Student: The target is a YhbY family RNA-binding protein from Verrucomicrobiota: MNDTNSHAPESGSPPRGAWLRRLKGRAQLLEPVLKVGKAGLSPELLAALDEALAQHELVKVRFEHFKERERRKQLAAEMAARTGSHLIQQVGHVAVLFRARPADPQPPGH

The starting antibody Fv is: VH: QVQLVQSGAEVKKPGASVKVSCKASGYTFTSAYIHWVRQAPGQGLEWMGYIDPLFGVTKYNEKFRGKATMTSDTSASTAYMELSSLRSDDTAVYYCARYRPGTGYSIYWGQGTTVTVSS VL: DIVMTQSPSTLSASVGDRVTITCKASQDIDELLAWYQQKPGKAPKLLISDAPTLQSGVPSRFSGSGSGTEFTLTISSLQPDDFATYFCQQLLSEPLTFGQGTKLEIK

A model of the two together, with the target as the first chain:
Amino acid sequence: MNDTNSHAPESGSPPRGAWLRRLKGRAQLLEPVLKVGKAGLSPELLAALDEALAQHELVKVRFEHFKERERRKQLAAEMAARTGSHLIQQVGHVAVLFRARPADPQPPGH
Amino acid sequence: QVQLVQSGAEVKKPGASVKVSCKASGYTFTSAYIHWVRQAPGQGLEWMGYIDPLFGVTKYNEKFRGKATMTSDTSASTAYMELSSLRSDDTAVYYCARYRPGTGYSIYWGQGTTVTVSS
Amino acid sequence: DIVMTQSPSTLSASVGDRVTITCKASQDIDELLAWYQQKPGKAPKLLISDAPTLQSGVPSRFSGSGSGTEFTLTISSLQPDDFATYFCQQLLSEPLTFGQGTKLEIK
């Protein structure tokens, strides 16, 4: 038995199971901090999204336009692909993206 | 070594305002939210709201909307909470707490700031 | 608002006892609950997040369990350092409400 203590996903792996459920719950507290306007996924938006993911790991984005659900799904998937993040939730005009960052260094025990 | 150091105790008269500071160190200030929590004497803990220093986005417990104003200064790695129109029932210890969305709950608290409102 | 109700409000116990503190949420909060320990004059200290995740540096005699609406904090063998007030907090939705607290006293 050599699989003990390996339940946490690898960095960059899609969140699954209990981890995904927790991220969805934590997303409830977030305000959308970025908006996808009529121009879609502009270079400025994608740069801002990349920064937000690097800082917060978990970012909520709102579509201001694009009333067709399939179009919003395509754009959300493209945001995830172009930022190397994971789409963990999409409801209505809101998408939640996740990208893990390296853990901060911890000091030695005292 | 995440550390939150709050400003010192304040004594105020009713009607005044007070601004409590919370200076952060040991992490990238914009990478985490700062929550504010109060504790009236002999009482429990009450969540007041948070600020996201990266975007300046705030959320307030409705009870404190209009009473509290949360801001931050990224260049000083400092969050602020201003309380206006102070009343005696605003007397409490006010804590800031660092909360990082995403992986793990690593919540660090400031030491608290006692605000006393007396006539 | 999600109401968090702790029981008991005060608990008297002796060193070595096993104690259990309960926190009930007024609606389903999944696993999004934290437990804190607070000593007089000090800031709260996080013990457990997202049951049953024990925080680094917290003794293994502390454990958390539950999901949905009912949660417990258990201390398997009380030590002198454990006499304090304990709070739960739900982290699902605003306002992020705390339970009223449980004061754990020496019997």

Where do they meet?

Tutor: VH faces the target's L29 to V33 stretch, Q55 to E57, and R101. VL faces a helix bearing the target's R21, R22, G25 and R26. All structures and binding effects here are computed predictions, not measurements. Antibody residues carry VH or VL, unprefixed residues are the target's, and numbering is sequential along each chain. Each mutant is compared with the template, the best design so far.

Student: Does VL L92->Y raise, lower or preserve binding?

Tutor: It is predicted to preserve it. In CDR-L3, leucine rests against G25 and tyrosine against Q28, apparently an even trade. The template stays.

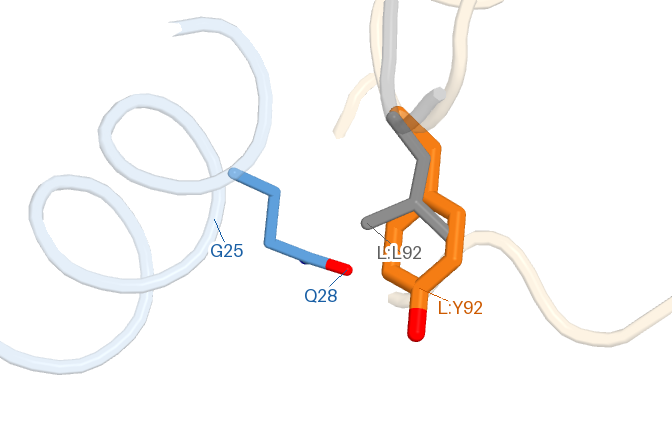
VL L92->Y near G25 and Q28, with the old side chain gray, the new one orange and target residues blue. Dashes in these pictures mark polar contacts in a single prediction; only those that persist from model to model count as bonds in the text.

Student: Would VL E31->D give me a better binder?

Tutor: No, a worse one by prediction. The CDR-L1 glutamate forms a salt bridge with R22. Aspartate may be too short to reach, though the mutant has no reliable pose to confirm that.

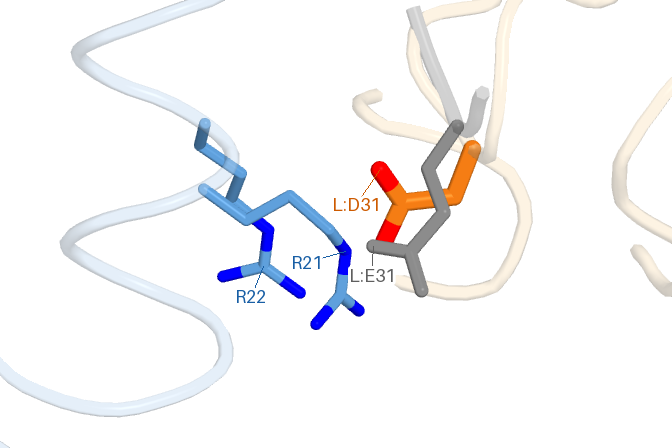
VL E31->D overlaid on the template pose, near R21 and R22.

Student: What is the predicted consequence of VL D50->I?

Tutor: Decline, and a large one. This CDR-L2 aspartate lies against R22 and pairs with R26. The mutant cannot be placed confidently, plausibly because isoleucine offers those arginines no countercharge.

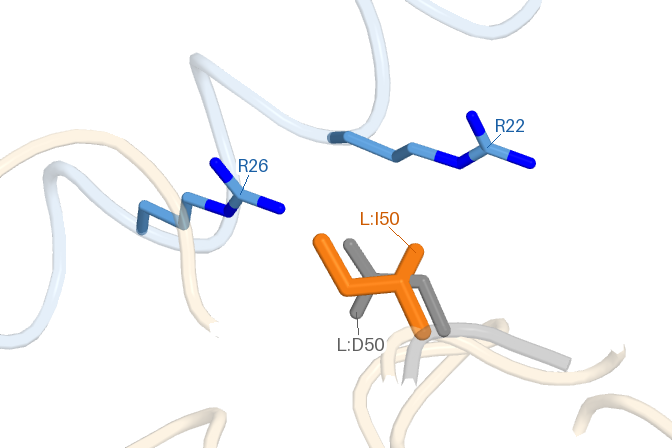
VL D50->I overlaid on the template pose, near R22 and R26.

Student: Is the mutant with VH G104->Y and VL L32->F a weaker or stronger partner?

Tutor: Stronger, the prediction suggests. In CDR-H3, glycine only grazes R26, while tyrosine reaches P102 and A103. In CDR-L1, phenylalanine keeps leucine's contact with G25 and adds R22. Both rings may fill spare room, so neither gets sole credit. Both enter the template.

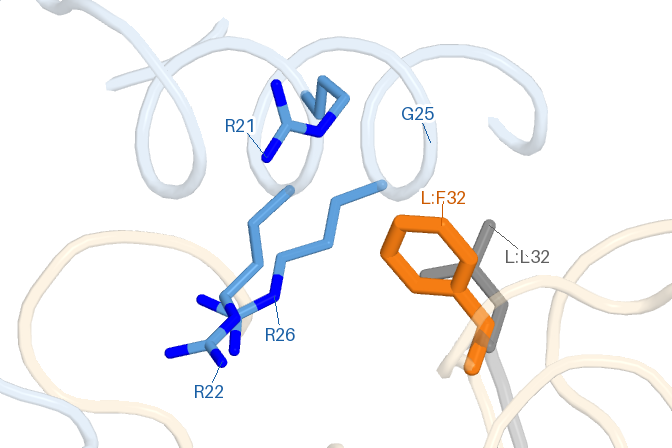
VL L32->F beside R21, R22, G25 and R26.

Student: Is VH Y33->S with VH Y99->H likely to harm binding?

Tutor: Yes, severe harm is predicted, with no dependable pose. VH Y33 in CDR-H1 sits against L30 and H56, a span serine probably cannot cover. VH Y99 has no steady target contact but might support CDR-H3, so either replacement could contribute.

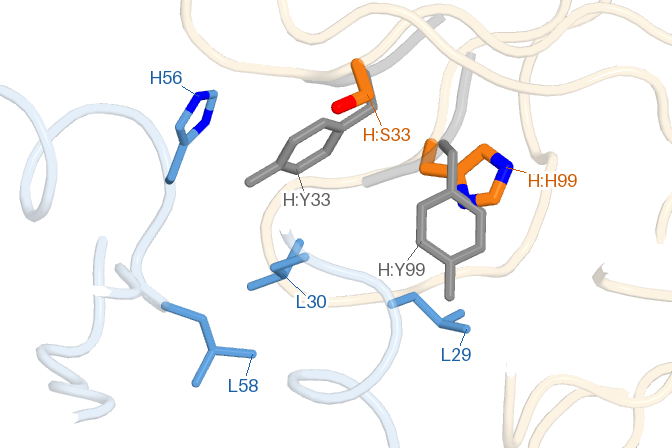
VH Y33->S and VH Y99->H overlaid on the template pose, near L29, L30, H56 and L58.

Student: Is VH Y105->F worth synthesizing for tighter binding?

Tutor: Yes, it is expected to bind better, and it becomes the template. Both rings lie against R26 from CDR-H3, so the contacts don't explain the gain. Perhaps the hydroxyl is costly to bury.

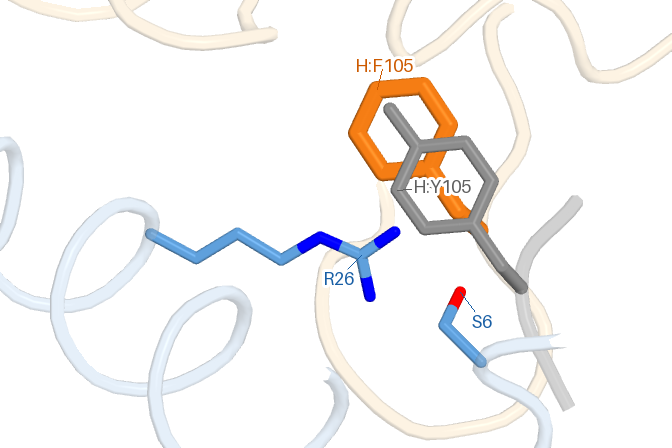
VH Y105->F with S6 and R26.

Student: Do VH R100->E and VL S56->G raise, lower or preserve binding?

Tutor: They lower predicted binding sharply, leaving no trustworthy pose. VH R100 touches R101 despite their like charges, yet the mutant with an opposite charge fares badly. VL S56 has no steady contact. Altered loop shape is possible, but the cause is unresolved.

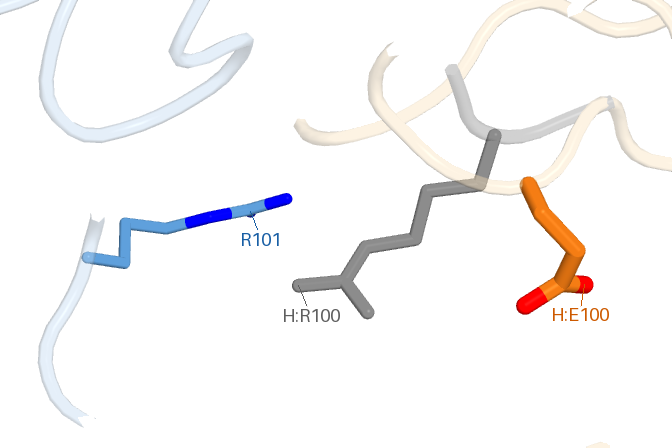
VH R100->E overlaid on the template pose, near R101.

Student: Would VH T28->L with VH S31->T give me a better binder?

Tutor: No, an equivalent one as modelled. In CDR-H1, either residue at VH 28 merely brushes Q55. VH T31 still touches Q55 and adds R101, perhaps offsetting the loss of serine's backbone hydrogen bonds to Q55 and H56. Neither is kept.

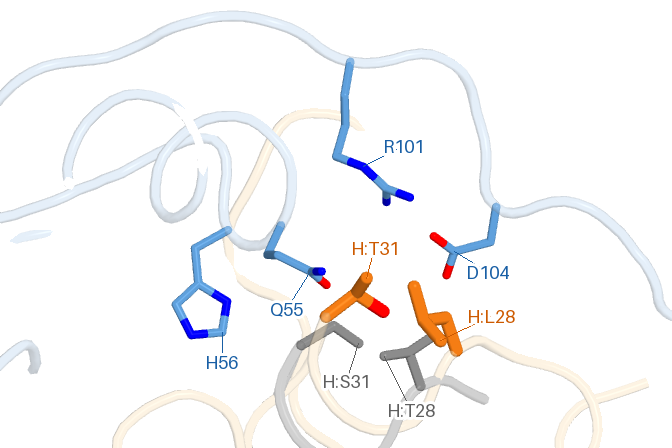
VH T28->L and VH S31->T near the target's Q55, H56, R101 and D104.

Student: What is the consequence of VL L92->Y on the current template?

Tutor: None to speak of is predicted. Leucine's contact with G25 gives way to a backbone hydrogen bond with Q28, and VL D30 loses its salt bridge to R21. Leucine stays.

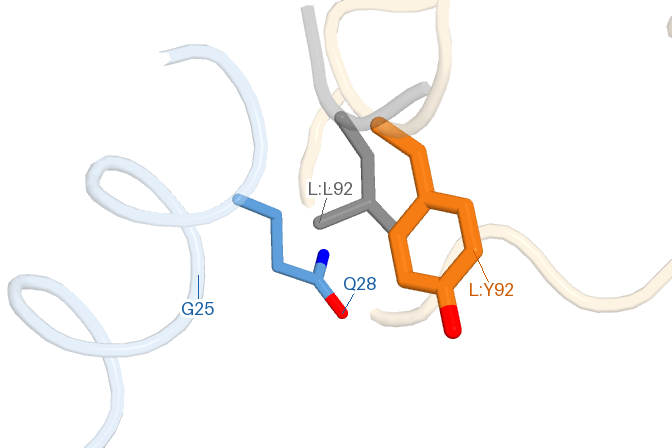
VL L92->Y beside G25 and Q28.

Student: Do VH P101->L and VH Y104->D make a weaker or stronger partner?

Tutor: Stronger, by prediction. Proline hardly reaches R26, whereas leucine makes a backbone hydrogen bond to it and nestles against L30. Aspartate trades tyrosine's A103 contact for a salt bridge with R101, despite the negative E57 nearby. VH T103 also gains packing against E57 and F98. Hydrophobic fit and charge pairing may both help, and both replacements join the template.

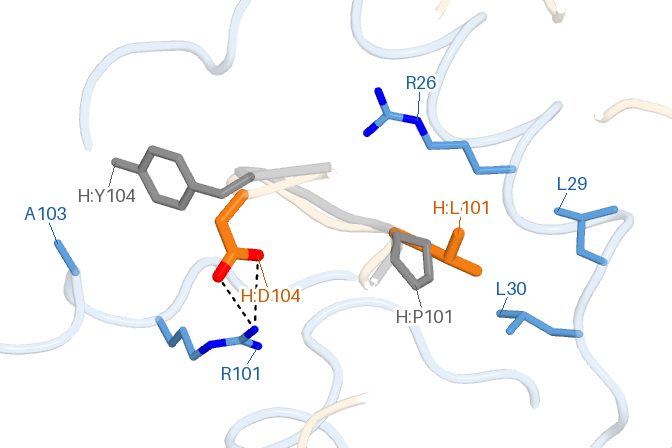
VH P101->L and VH Y104->D among R26, L29, L30, R101 and A103.

Student: Is VH F105->E with VL F32->Q likely to be harmful?

Tutor: Yes, a large loss is predicted. VH F105 covers R26, and VL F32 covers R22 and G25; the mutant has no credible pose. Flexible polar side chains probably substitute poorly for flat rings here, though their separate effects are unknown.

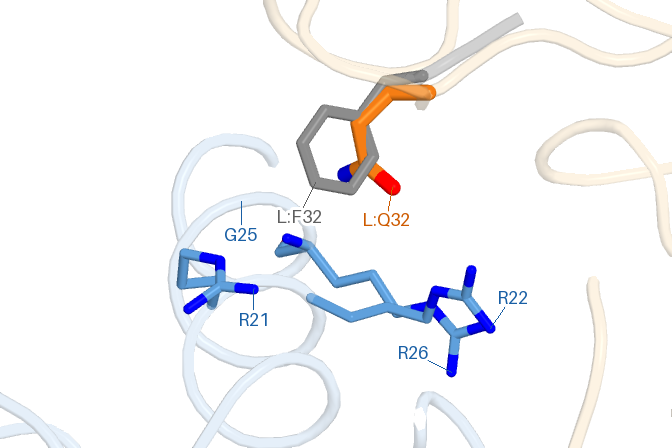
VL F32->Q overlaid on the template pose, near R21, R22, G25 and R26.

Student: Is VH D52->N with VL P52->S worth synthesizing?

Tutor: Probably not; computed binding looks unchanged. In CDR-H2, asparagine keeps aspartate's hydrogen bond to H56, suggesting the charge is dispensable. Neither residue at VL 52 steadily touches the target. The template stands.

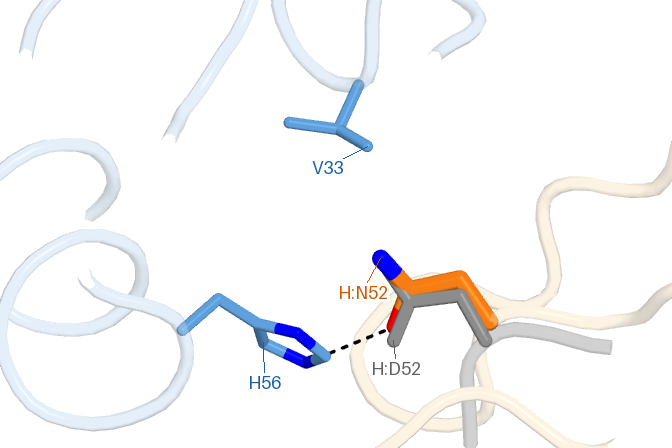
VH D52->N beside V33 and H56.

Student: Do VH T30->S and VH T103->N raise, lower or preserve binding?

Tutor: They are predicted to lower it. Serine retains the hydrogen bond to Q55. Asparagine keeps the backbone bond to E57 but loses threonine's side-chain bond there and its packing against A8, W19, E57 and F98. That makes VH 103 the likelier cause, without isolating it.

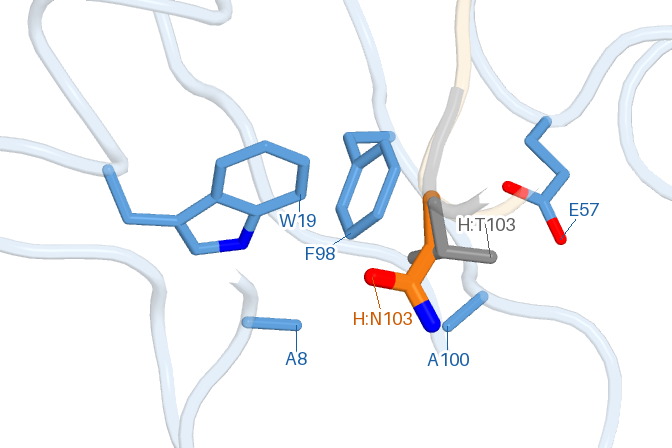
VH T103->N among A8, W19, E57, F98 and A100.

Student: Would VH Y50->I give me a better binder?

Tutor: No, a far worse one is expected. This CDR-H2 tyrosine hydrogen-bonds to the target backbone at L29 and E31. Isoleucine, lacking the reach and the hydroxyl, makes no steady contact. The pose shifts, and VH Y33 loses L30.

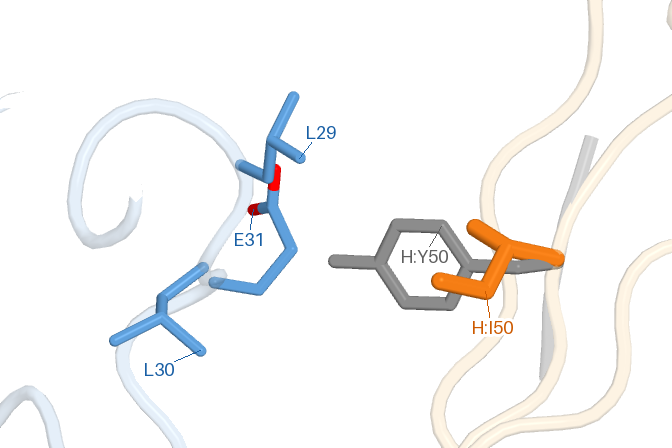
VH Y50->I near the target's L29, L30 and E31.

Student: What is predicted for VH T103->S with VH F105->Y?

Tutor: Decline. Serine keeps both hydrogen bonds to E57 but loses threonine's packing, presumably for want of a methyl group. Tyrosine still meets R26, but already ranks below phenylalanine on its own, so serine's share is uncertain.

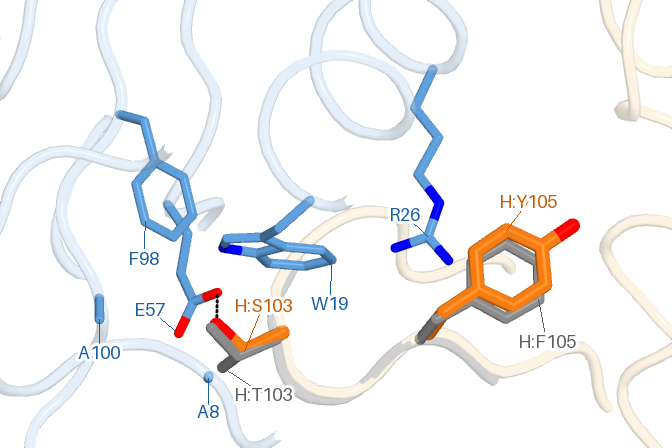
VH T103->S and VH F105->Y among A8, W19, R26, E57 and F98.

Student: Which design ranks best overall?

Tutor: The one carrying VH P101->L, VH G104->D, VH Y105->F and VL L32->F, predicted to bind far better than the start, with a confidently modelled interface: VH: QVQLVQSGAEVKKPGASVKVSCKASGYTFTSAYIHWVRQAPGQGLEWMGYIDPLFGVTKYNEKFRGKATMTSDTSASTAYMELSSLRSDDTAVYYCARYRLGTDFSIYWGQGTTVTVSS VL: DIVMTQSPSTLSASVGDRVTITCKASQDIDEFLAWYQQKPGKAPKLLISDAPTLQSGVPSRFSGSGSGTEFTLTISSLQPDDFATYFCQQLLSEPLTFGQGTKLEIK

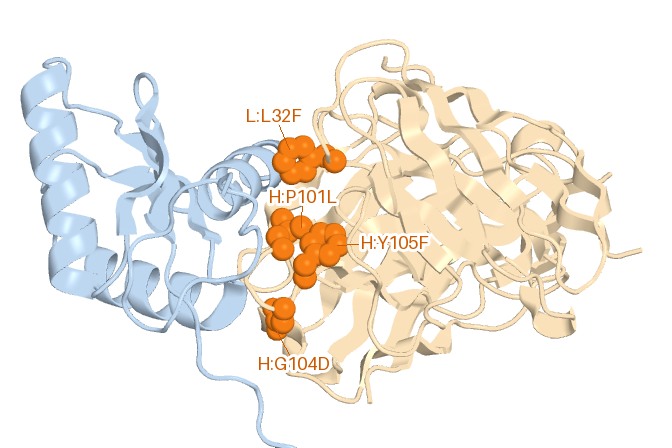
The final complex, with the target pale blue, the binder pale orange and side chains differing from the start as orange spheres.

Student: What does this target want from a binder?

Tutor: Along the R22 to R26 helix, the predictions favor acids beside aromatic rings: VL E31 and VL D50 for salt bridges, VL F32 and VH F105 for packing. Around L29, L30 and H56, they favor VH Y50 for backbone hydrogen bonds and probably VH Y33 for its ring. In CDR-H3, paired replacements point to hydrophobic VH L101, acidic VH D104 facing R101, and VH T103, which both packs and hydrogen-bonds.

VL 92 and VH 28, 31 and 52 appear to tolerate the replacements tried. The predictions argue against shortening VL E31, making VL D50 hydrophobic or stripping the helix-facing rings and central tyrosines, and, less certainly, against reversing the charge of VH R100.